The target was inositol monophosphatase 2-like from Schizophora.

Target sequence: MTYNYTEKELKTYYDVALEQVNKCGQIFMEGYRKSKLDAKVKDAYWDFVTVYDVQIEQTLCQSLKAAFPESIFIGEEETSSTKNKMKLTDAPTWILDPIDGTTNFMHKLPFSAISLALTINKQLVMGVVYNPAANELYSAWKANGAYLNGQRIHVSGARKVCNTK

Starting binder sequence: SEKEREKELEKLEKEYEELEKEAEEIEEQLEEVADEYAESGPDDLDEAKKYVKRFKELLMRLWRVVREMRRIFAEMVMLAQ

Predicted complex (target, then binder):
Amino acid sequence: MTYNYTEKELKTYYDVALEQVNKCGQIFMEGYRKSKLDAKVKDAYWDFVTVYDVQIEQTLCQSLKAAFPESIFIGEEETSSTKNKMKLTDAPTWILDPIDGTTNFMHKLPFSAISLALTINKQLVMGVVYNPAANELYSAWKANGAYLNGQRIHVSGARKVCNTK
Amino acid sequence: SEKEREKELEKLEKEYEELEKEAEEIEEQLEEVADEYAESGPDDLDEAKKYVKRFKELLMRLWRVVREMRRIFAEMVMLAQ
Repeated sequence: MTYNYTEKELKTYYDVALEQVNKCGQIFMEGYRKSKLDAKVKDAYWDFVTVYDVQIEQTLCQSLKAAFPESIFIGEEETSSTKNKMKLTDAPTWILDPIDGTTNFMHKLPFSAISLALTINKQLVMGVVYNPAANELYSAWKANGAYLNGQRIHVSGARKVCNTK
Repeated sequence: SEKEREKELEKLEKEYEELEKEAEEIEEQLEEVADEYAESGPDDLDEAKKYVKRFKELLMRLWRVVREMRRIFAEMVMLAQ
């Protein structure tokens, strides 16, 4: 393996990723509110998706590369353009989908979200999905389970509410 | 009615426990996707994105389960008062 890291270092990747994705929620919500208030014009909707995708991608790229200079950032734009099949390396690699889906996403909850993943040594070590409109940030990181808004989602052990109370 | 309240609490506790089991299964699937990713060692981004997409879908599915668990727990607290 080319990159050594401890669980403490993985937690640092995780904490910074959560912070930066959360900050991008303001960009997302600004566009979301503006789109909702304006009349629903199909061309305006596509412009909204394009502009805010780019802003979120640029913001995350800048902040994550500043915090982790050895990492590689792969956004939606880089996967769709001039590159052949981009080859993965062992380097820490961020994979971003800044606004996940449009038409088919409307049939799922939440209907739009910021999605970010991290690989290290070609292993998927964390994922973050943030729905700013619902103020819900889901995350999971290797060997530590899943979280909603920073709190462990699963409560171990069953507990009856009326027991001895 | 106290009898009706106790029946509803028992029903809600059972539903909560079933959702808790589902959440545990989804967490296991999240670990399995990460392990499968590591074992396959995808060489290109398109292949890596298939695993990332499945990981994302499991996270969103887990959220829906936990959201329902939280709703049920709040109802149980209300009834137990």

All structures and changes in binding described here were predicted, not measured.

## Variant 1

Glu13→Tyr + Met76→Lys altered one residue in each of the binder's two helices. The starting design, the first template, could not be placed reliably on the target, so neither old residue had known partners. Predicted binding was essentially unaffected. Neither new side chain kept a steady hold on the target, and the template stayed.

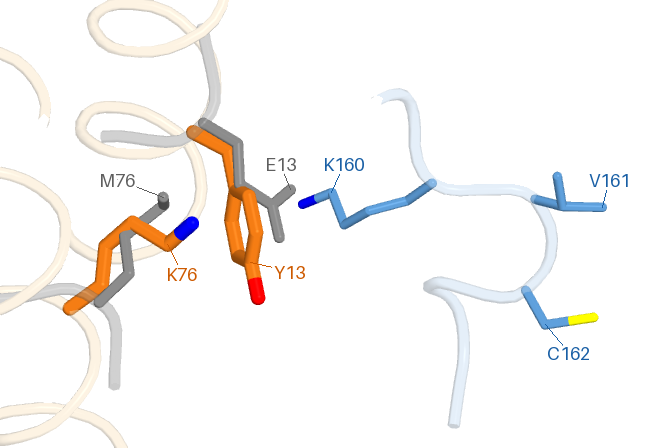
Glu13→Tyr + Met76→Lys with target Lys160, Val161 and Cys162, showing old side chains in gray, new ones in orange and target residues in blue. Throughout, dashed lines are the polar contacts of just the one model drawn; only those that persist from model to model count as bonds in the text.

## Variant 2

Ala38→Gly + Trp63→Met shrank a residue in each helix, again with no dependable earlier contacts. The thing to know about this pair is that it strengthened the modelled interaction. Met63 rested against the target's Glu136 and Tyr138, with a backbone hydrogen bond to the latter, while Gly38 grazed its Lys122 and Gln123. Flexible methionine may have fitted where a rigid indole could not, though neither edit was tested alone. This became the template.

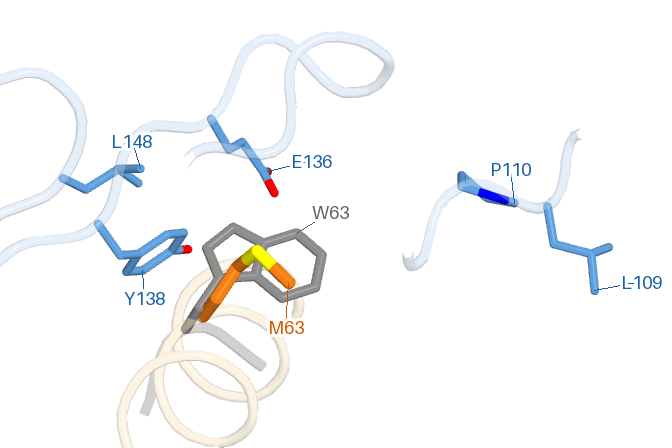
Trp63→Met with target Glu136, Tyr138 and Leu148.

## Variant 3

Glu27→Trp replaced a helix 1 residue that formed a salt bridge with the target's Arg152. There was reason to expect weaker binding from this edit. The binder no longer settled into a reliable position. Tryptophan cannot supply a negative charge, so losing the ion pair was a likely cause, perhaps along with the added bulk. Glu27 was kept.

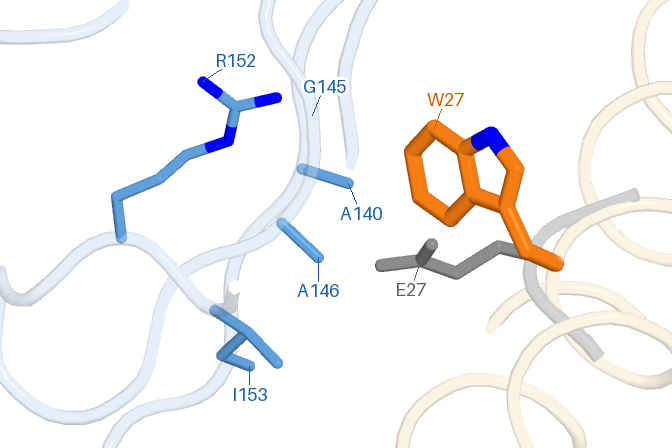
Glu27→Trp with target Ala146, Arg152 and Ile153.

## Variant 4

Met76→Ile changed a residue late in helix 2 that only brushed the target's Val161 and Cys162. The computed verdict on binding was steady. Ile76 found no lasting partner, although the binder's Leu45 picked up contact with target Met86. So light a contact at position 76 probably left little to lose, and the template was unchanged.

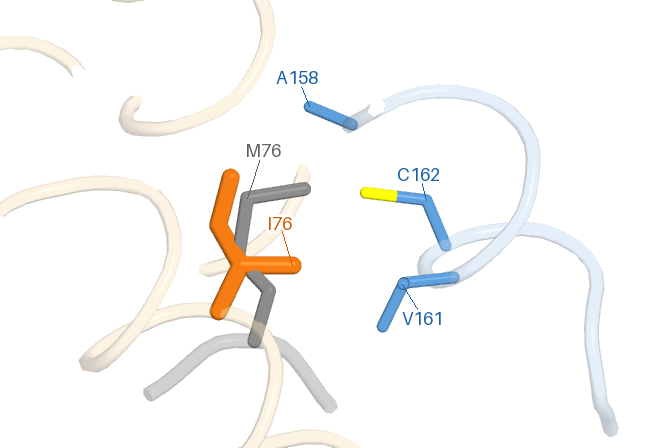
Met76→Ile with target Ala158, Val161 and Cys162.

## Variant 5

Met63→Leu + Arg70→Val changed two helix 2 residues: Met63 lay against the target's Glu136 and Tyr138, and Arg70 against its Leu148. The pair greatly weakened predicted binding, and the binder could no longer be placed with confidence. Both replacements are branched and have less reach, so either might have spoiled the fit. Both were discarded.

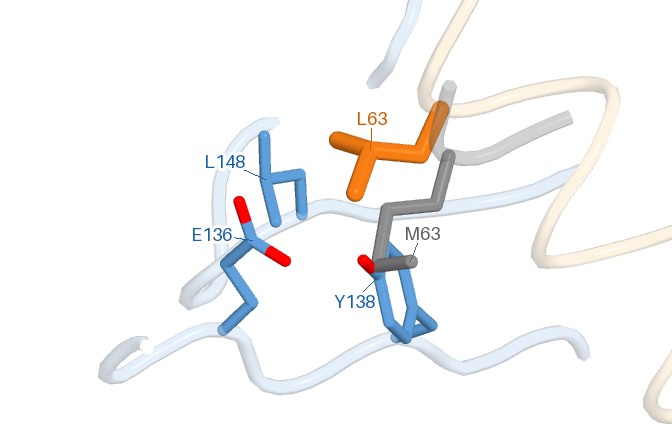
Met63→Leu with target Glu136, Tyr138 and Leu148.

## Variant 6

Leu45→Met + Lys49→Glu altered the start of helix 2, where Leu45 touched the target's Ile74 and Lys49 had no regular partner. On the matter of these edits, modelled binding hardly moved. Met45 reached target Ile74, Leu88 and Ile95 and made a backbone hydrogen bond with Met86, while Glu49 skimmed target Asn84. The binder's Val52, however, lost target Ala117. Gains and losses may have cancelled, and neither edit was kept.

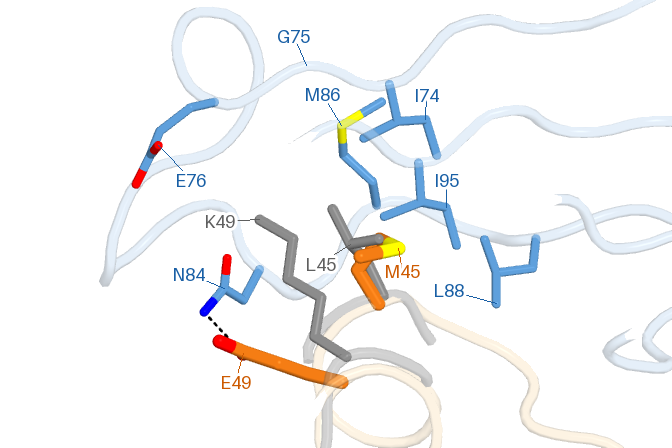
Leu45→Met + Lys49→Glu with target Ile74, Asn84, Met86, Leu88 and Ile95.

## Variant 7

Gly41→Asn + Ala48→Val enlarged a residue in the binder's connecting loop that had no steady contact and a helix 2 residue lying against the target's Leu88. Together they weakened the predicted interaction. Val48 still met Leu88 and Asn41 grazed target Lys122, but the binder's Glu20 lost a hydrogen bond to the backbone of target Ser156. The loop may have needed glycine's flexibility, or the branched valine may have suited the helix poorly. The template stayed.

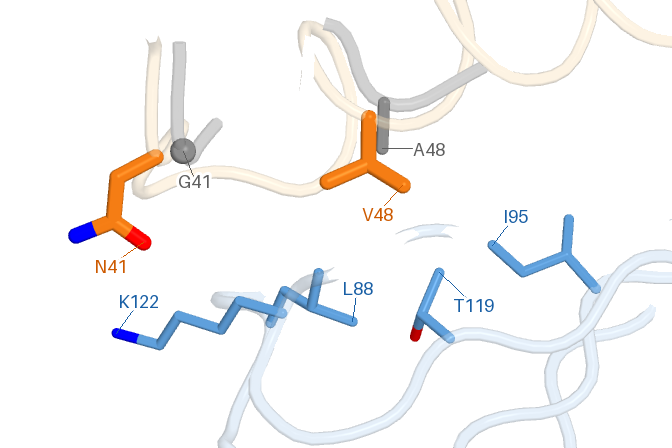
Gly41→Asn + Ala48→Val with target Leu88, Ile95, Thr119 and Lys122.

## Variant 8

Tyr37→Phe removed the hydroxyl from a helix 1 ring nestled among the target's Thr119, Lys122, Gln123 and Leu124. There was reason to expect that this made binding stronger. Phe37 kept all those neighbours and added target Leu88, while the binder's Leu45 gained target Met86. Burying a hydroxyl without a hydrogen-bond partner is costly, so a purely nonpolar ring probably sat more comfortably here. The edit was carried forward.

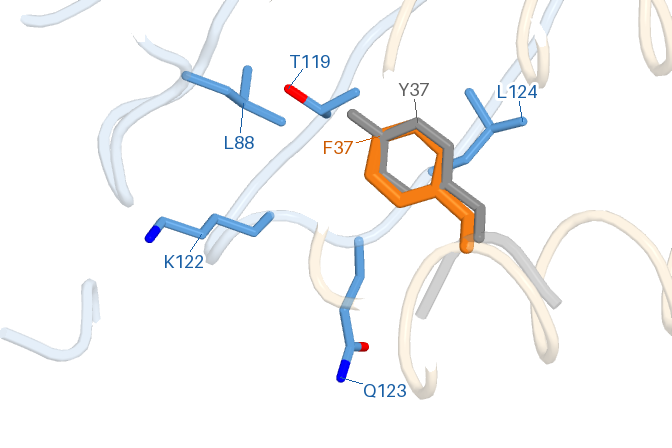
Tyr37→Phe with target Leu88, Thr119, Lys122, Gln123 and Leu124.

## Variant 9

Glu27→Arg + Met69→Trp changed both helices. Glu27 touched the target's Ala146 and paired with its Arg152, and Met69 leaned on its Val155. The verdict was that predicted binding worsened. Arg27 merely brushed target Ile153, and Trp69 held no steady contact. The binder's Met63 gained target Asn131, but its Glu20 and Leu62 lost target Ser156 and Ile153, respectively. Placing a positive charge near Arg152 was plausibly unfavorable, although the tryptophan may also have contributed. Neither edit was retained.

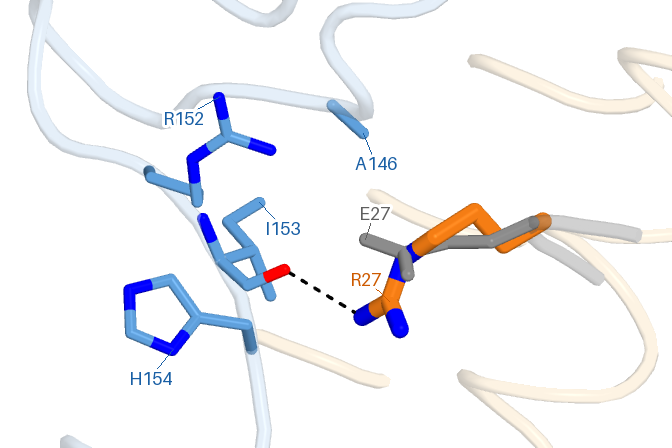
Glu27→Arg with target Ala146, Arg152 and Ile153.

## Variant 10

Asp43→Glu + Asp44→Phe remodelled the binder's loop. Asp43 had a salt bridge with the target's Lys122 and a backbone hydrogen bond with its Leu88, while Asp44 lightly touched its Met86, Lys87 and Leu88. The pair improved computed binding. Glu43 kept the backbone bond and switched its salt bridge to target Lys87, and Phe44 lay against target Lys85 and Lys87. Lysine offers a hydrocarbon stem as well as a charged tip, so a ring beside an acid may have exploited both. The two edits entered the template together.

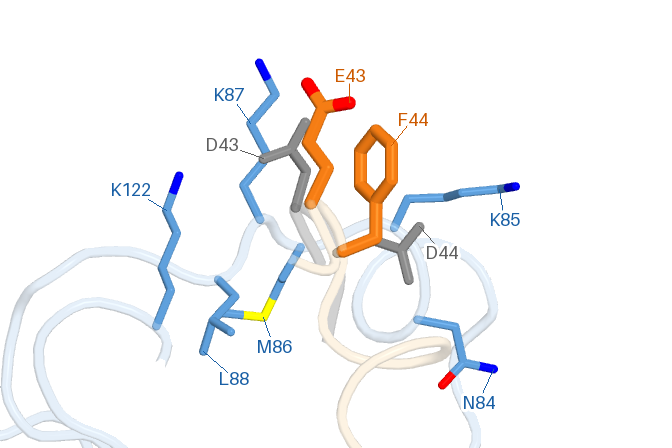
Asp43→Glu + Asp44→Phe with target Lys85, Lys87, Leu88 and Lys122.

## Variant 11

Glu27→Trp + Phe37→Glu replaced the acid paired with the target's Arg152 and the ring set between its Leu88, Thr119 and Lys122 to Leu124. Here, predicted binding suffered badly. Trp27 lay against target Gly145 and Ala146 without the salt bridge. Glu37 retained target Gln123 and Leu124, hydrogen bonding to the latter's backbone, but lost the ring's other partners.

The binder's Gly38 and Pro42 gained contacts, whereas its Leu45, Val52 and Leu59 each lost a hydrophobic one. Trp27 had already been unfavorable alone, and a charge in the ring's largely nonpolar site probably added to the cost. Both edits were dropped.

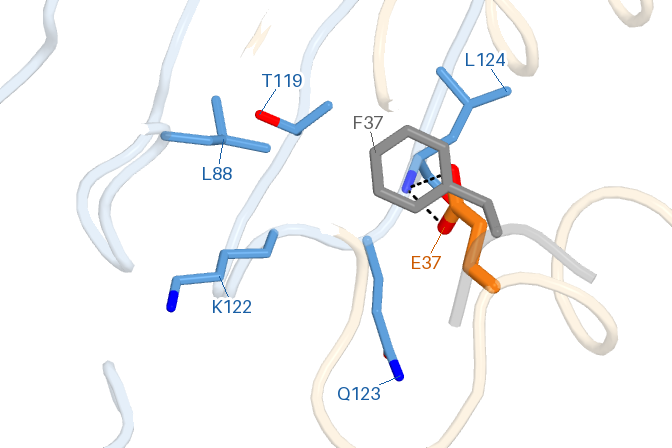
Phe37→Glu with target Leu88, Thr119, Lys122, Gln123 and Leu124.

## Variant 12

Ala34→Met + Phe73→Lys changed a helix 1 residue that just reached the target's Leu124 and a helix 2 residue with no steady partner. The thing to know is that the modelled interaction grew stronger. Met34 extended across target Leu124, Val125 and Lys142, while Lys73 remained free.

Nearby, the binder's Glu31 gained a hydrogen bond to the backbone of target Ala143, its Asp35 a salt bridge with target Lys142, and its Phe55 contact with target Met126. Binder Lys56 lost a salt bridge to target Asp100, and binder Met63 its backbone bond to target Tyr138. Methionine plausibly filled space that alanine had left empty, but its effect was not isolated. This became the template.

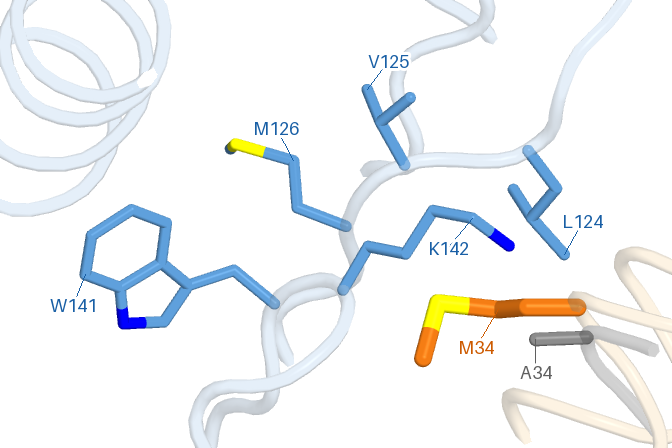
Ala34→Met with target Leu124, Val125 and Lys142.

## Variant 13

Glu17→Asp shortened a helix 1 acid that had no lasting target contact. Binding was expected to be neither stronger nor weaker. Asp17 was equally unengaged, and the binder's Met76 slipped away from target Val161. Preserving the charge at a position outside the interface probably changed little. The template stayed.

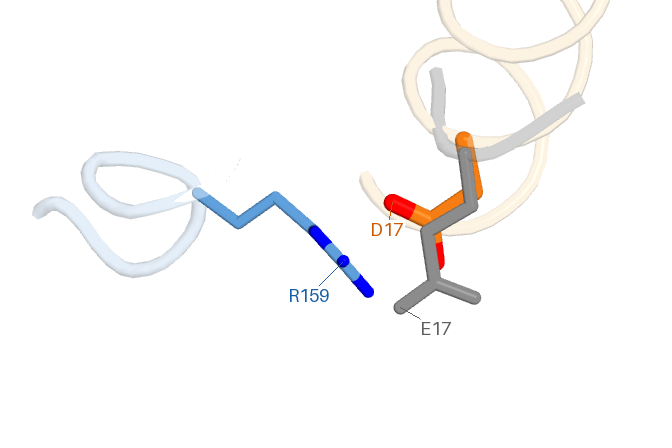
Glu17→Asp with target Arg159.

## Variant 14

Lys49→Arg + Arg64→Ile altered helix 2, where Lys49 now hydrogen bonded to the target's Thr79 and touched its Ile95, and Arg64 had no regular partner. The verdict on predicted binding was no real change. Arg49 stayed against Thr79, hydrogen bonded to the backbone of target Gly75 and paired with target Asp97. Ile64 met target Phe111, while the binder's Met76 lost target Val161. The new contacts did not explain the flat result, and neither edit was kept.

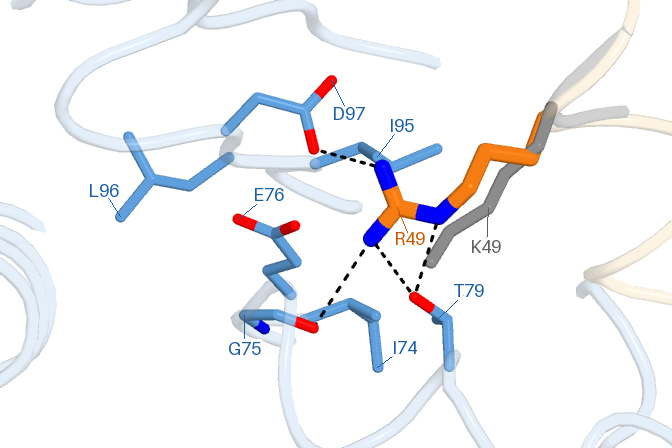
Lys49→Arg with target Gly75, Thr79, Ile95 and Asp97.

## Variant 15

Phe44→Tyr + Arg67→His changed the loop ring lying against the target's Lys85 and Lys87 and the helix 2 residue that formed a salt bridge with its Glu136. The pair had no appreciable effect on computed binding. Tyr44 kept both lysines, and His67 held Glu136 through a hydrogen bond. The binder's Lys56 lost close contact with target Asp97 and Ile99, and its Met60 with Ile99. Both replacements apparently preserved enough of the original chemistry, but the template stayed.

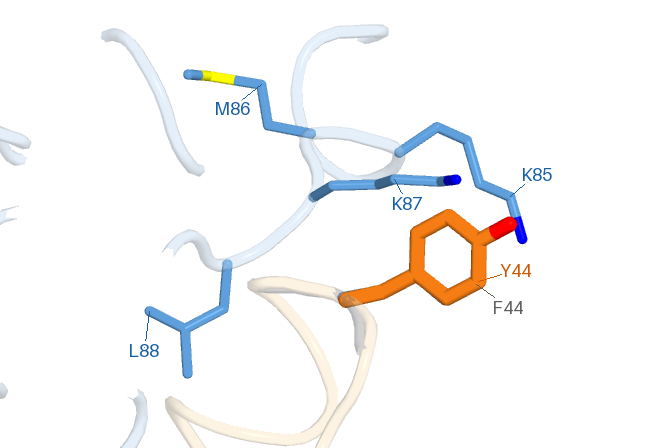
Phe44→Tyr with target Lys85, Met86, Lys87 and Leu88.

## Variant 16

Leu59→Val + Met63→Tyr altered the middle of helix 2. Leu59 covered the target's Gly127, Val128, Val129, Tyr138 and Ser139, and Met63 touched its Phe105 and Tyr138. On the matter of this pair, predicted binding suffered. Val59 reached only Val129 and Tyr138. Tyr63 lost Phe105 but contacted target Asn131 and hydrogen bonded to the backbones of target Val129, Glu136 and Tyr138.

The binder's Glu27, Glu31 and Met60 also lost contacts. A smaller side chain beside a bulkier one may have shifted the binder, costing more than the new hydrogen bonds returned. Both edits were discarded.

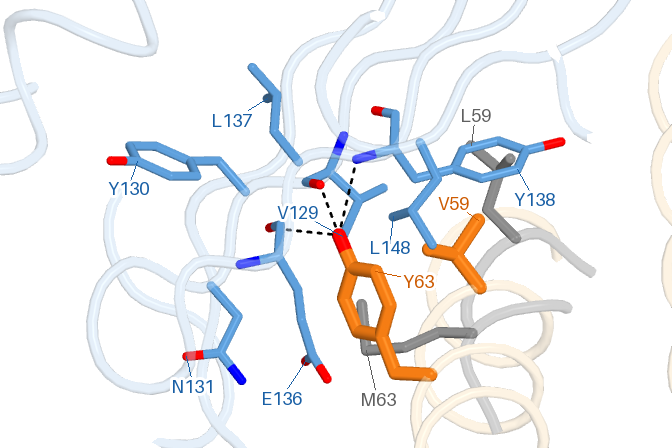
Leu59→Val + Met63→Tyr with target Val129, Asn131, Glu136 and Tyr138.

## Variant 17

Lys73→Met + Met76→Leu changed the end of helix 2, where Lys73 had no steady partner and Met76 rested on the target's Val161. These edits left the modelled interaction much as it was. Met73 stayed unengaged, and Leu76 only skimmed target Val161 and Cys162. This end of the helix seemed to contribute little, and the template was retained.

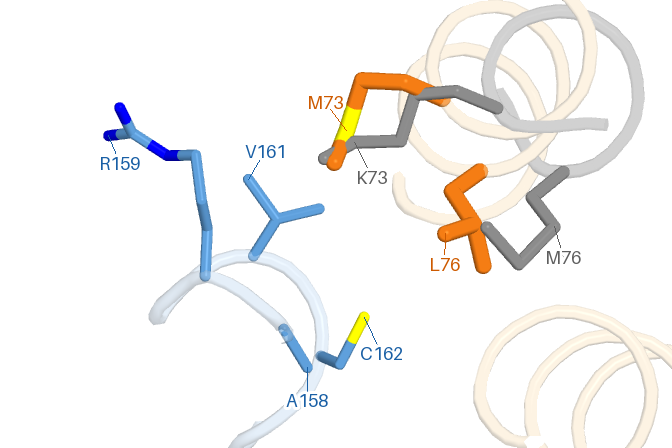
Lys73→Met + Met76→Leu with target Ala158, Val161 and Cys162.

## What the predictions favored

The best design was variant 12, carrying Ala34→Met + Tyr37→Phe + Ala38→Gly + Asp43→Glu + Asp44→Phe + Trp63→Met + Phe73→Lys. It was predicted to bind far better than the starting design, with a confidently modelled interface.

Final binder sequence: SEKEREKELEKLEKEYEELEKEAEEIEEQLEEVMDEFGESGPEFLDEAKKYVKRFKELLMRLMRVVREMRRIKAEMVMLAQ

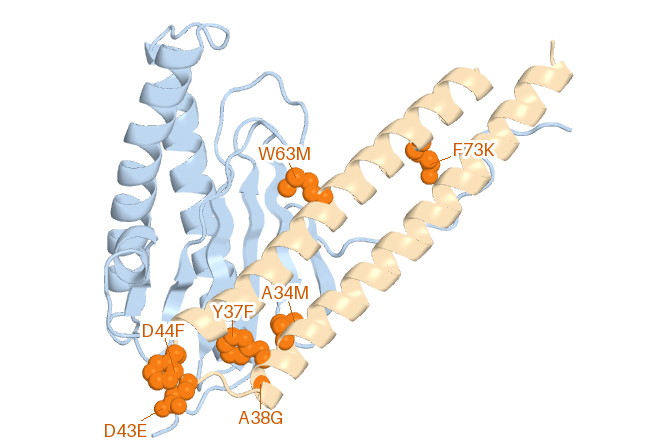
The final complex, with the target in pale blue, the binder in pale orange and the side chains that differ from the start as orange spheres.

The predictions favored nonpolar side chains against the target's strands. In helix 1, that meant phenylalanine at position 37, between target Leu88 and Leu124, and methionine at 34, reaching target Val125. In helix 2, Leu45, Val52, Phe55, Leu59, Met60, Leu62, Met63 and Val66 formed a hydrophobic face, although several were never varied. Leu59 and flexible Met63 were best left in place, on the evidence of paired edits.

Around that core, the models favored complementary charges: binder Glu27 with target Arg152, Asp35 with Lys142, Glu43 with Lys87, Asp46 with Lys85, Lys56 with Asp97 and Arg67 with Glu136, where histidine was also tolerated. The binder's loop did well with an aromatic ring at 44 against the target's lysines, and with backbone hydrogen bonds from positions 43 and 45 to target Leu88 and Met86.

The predictions argued most directly against tryptophan in place of Glu27 and a hydroxyl on the ring at 37. Paired edits also cautioned against arginine at 27, an acid at 37, a shorter residue at 59, leucine or tyrosine at 63, and enlarging Gly41 and Ala48 together. Binder positions 13, 17 and 76 offered little gain with the residues tried.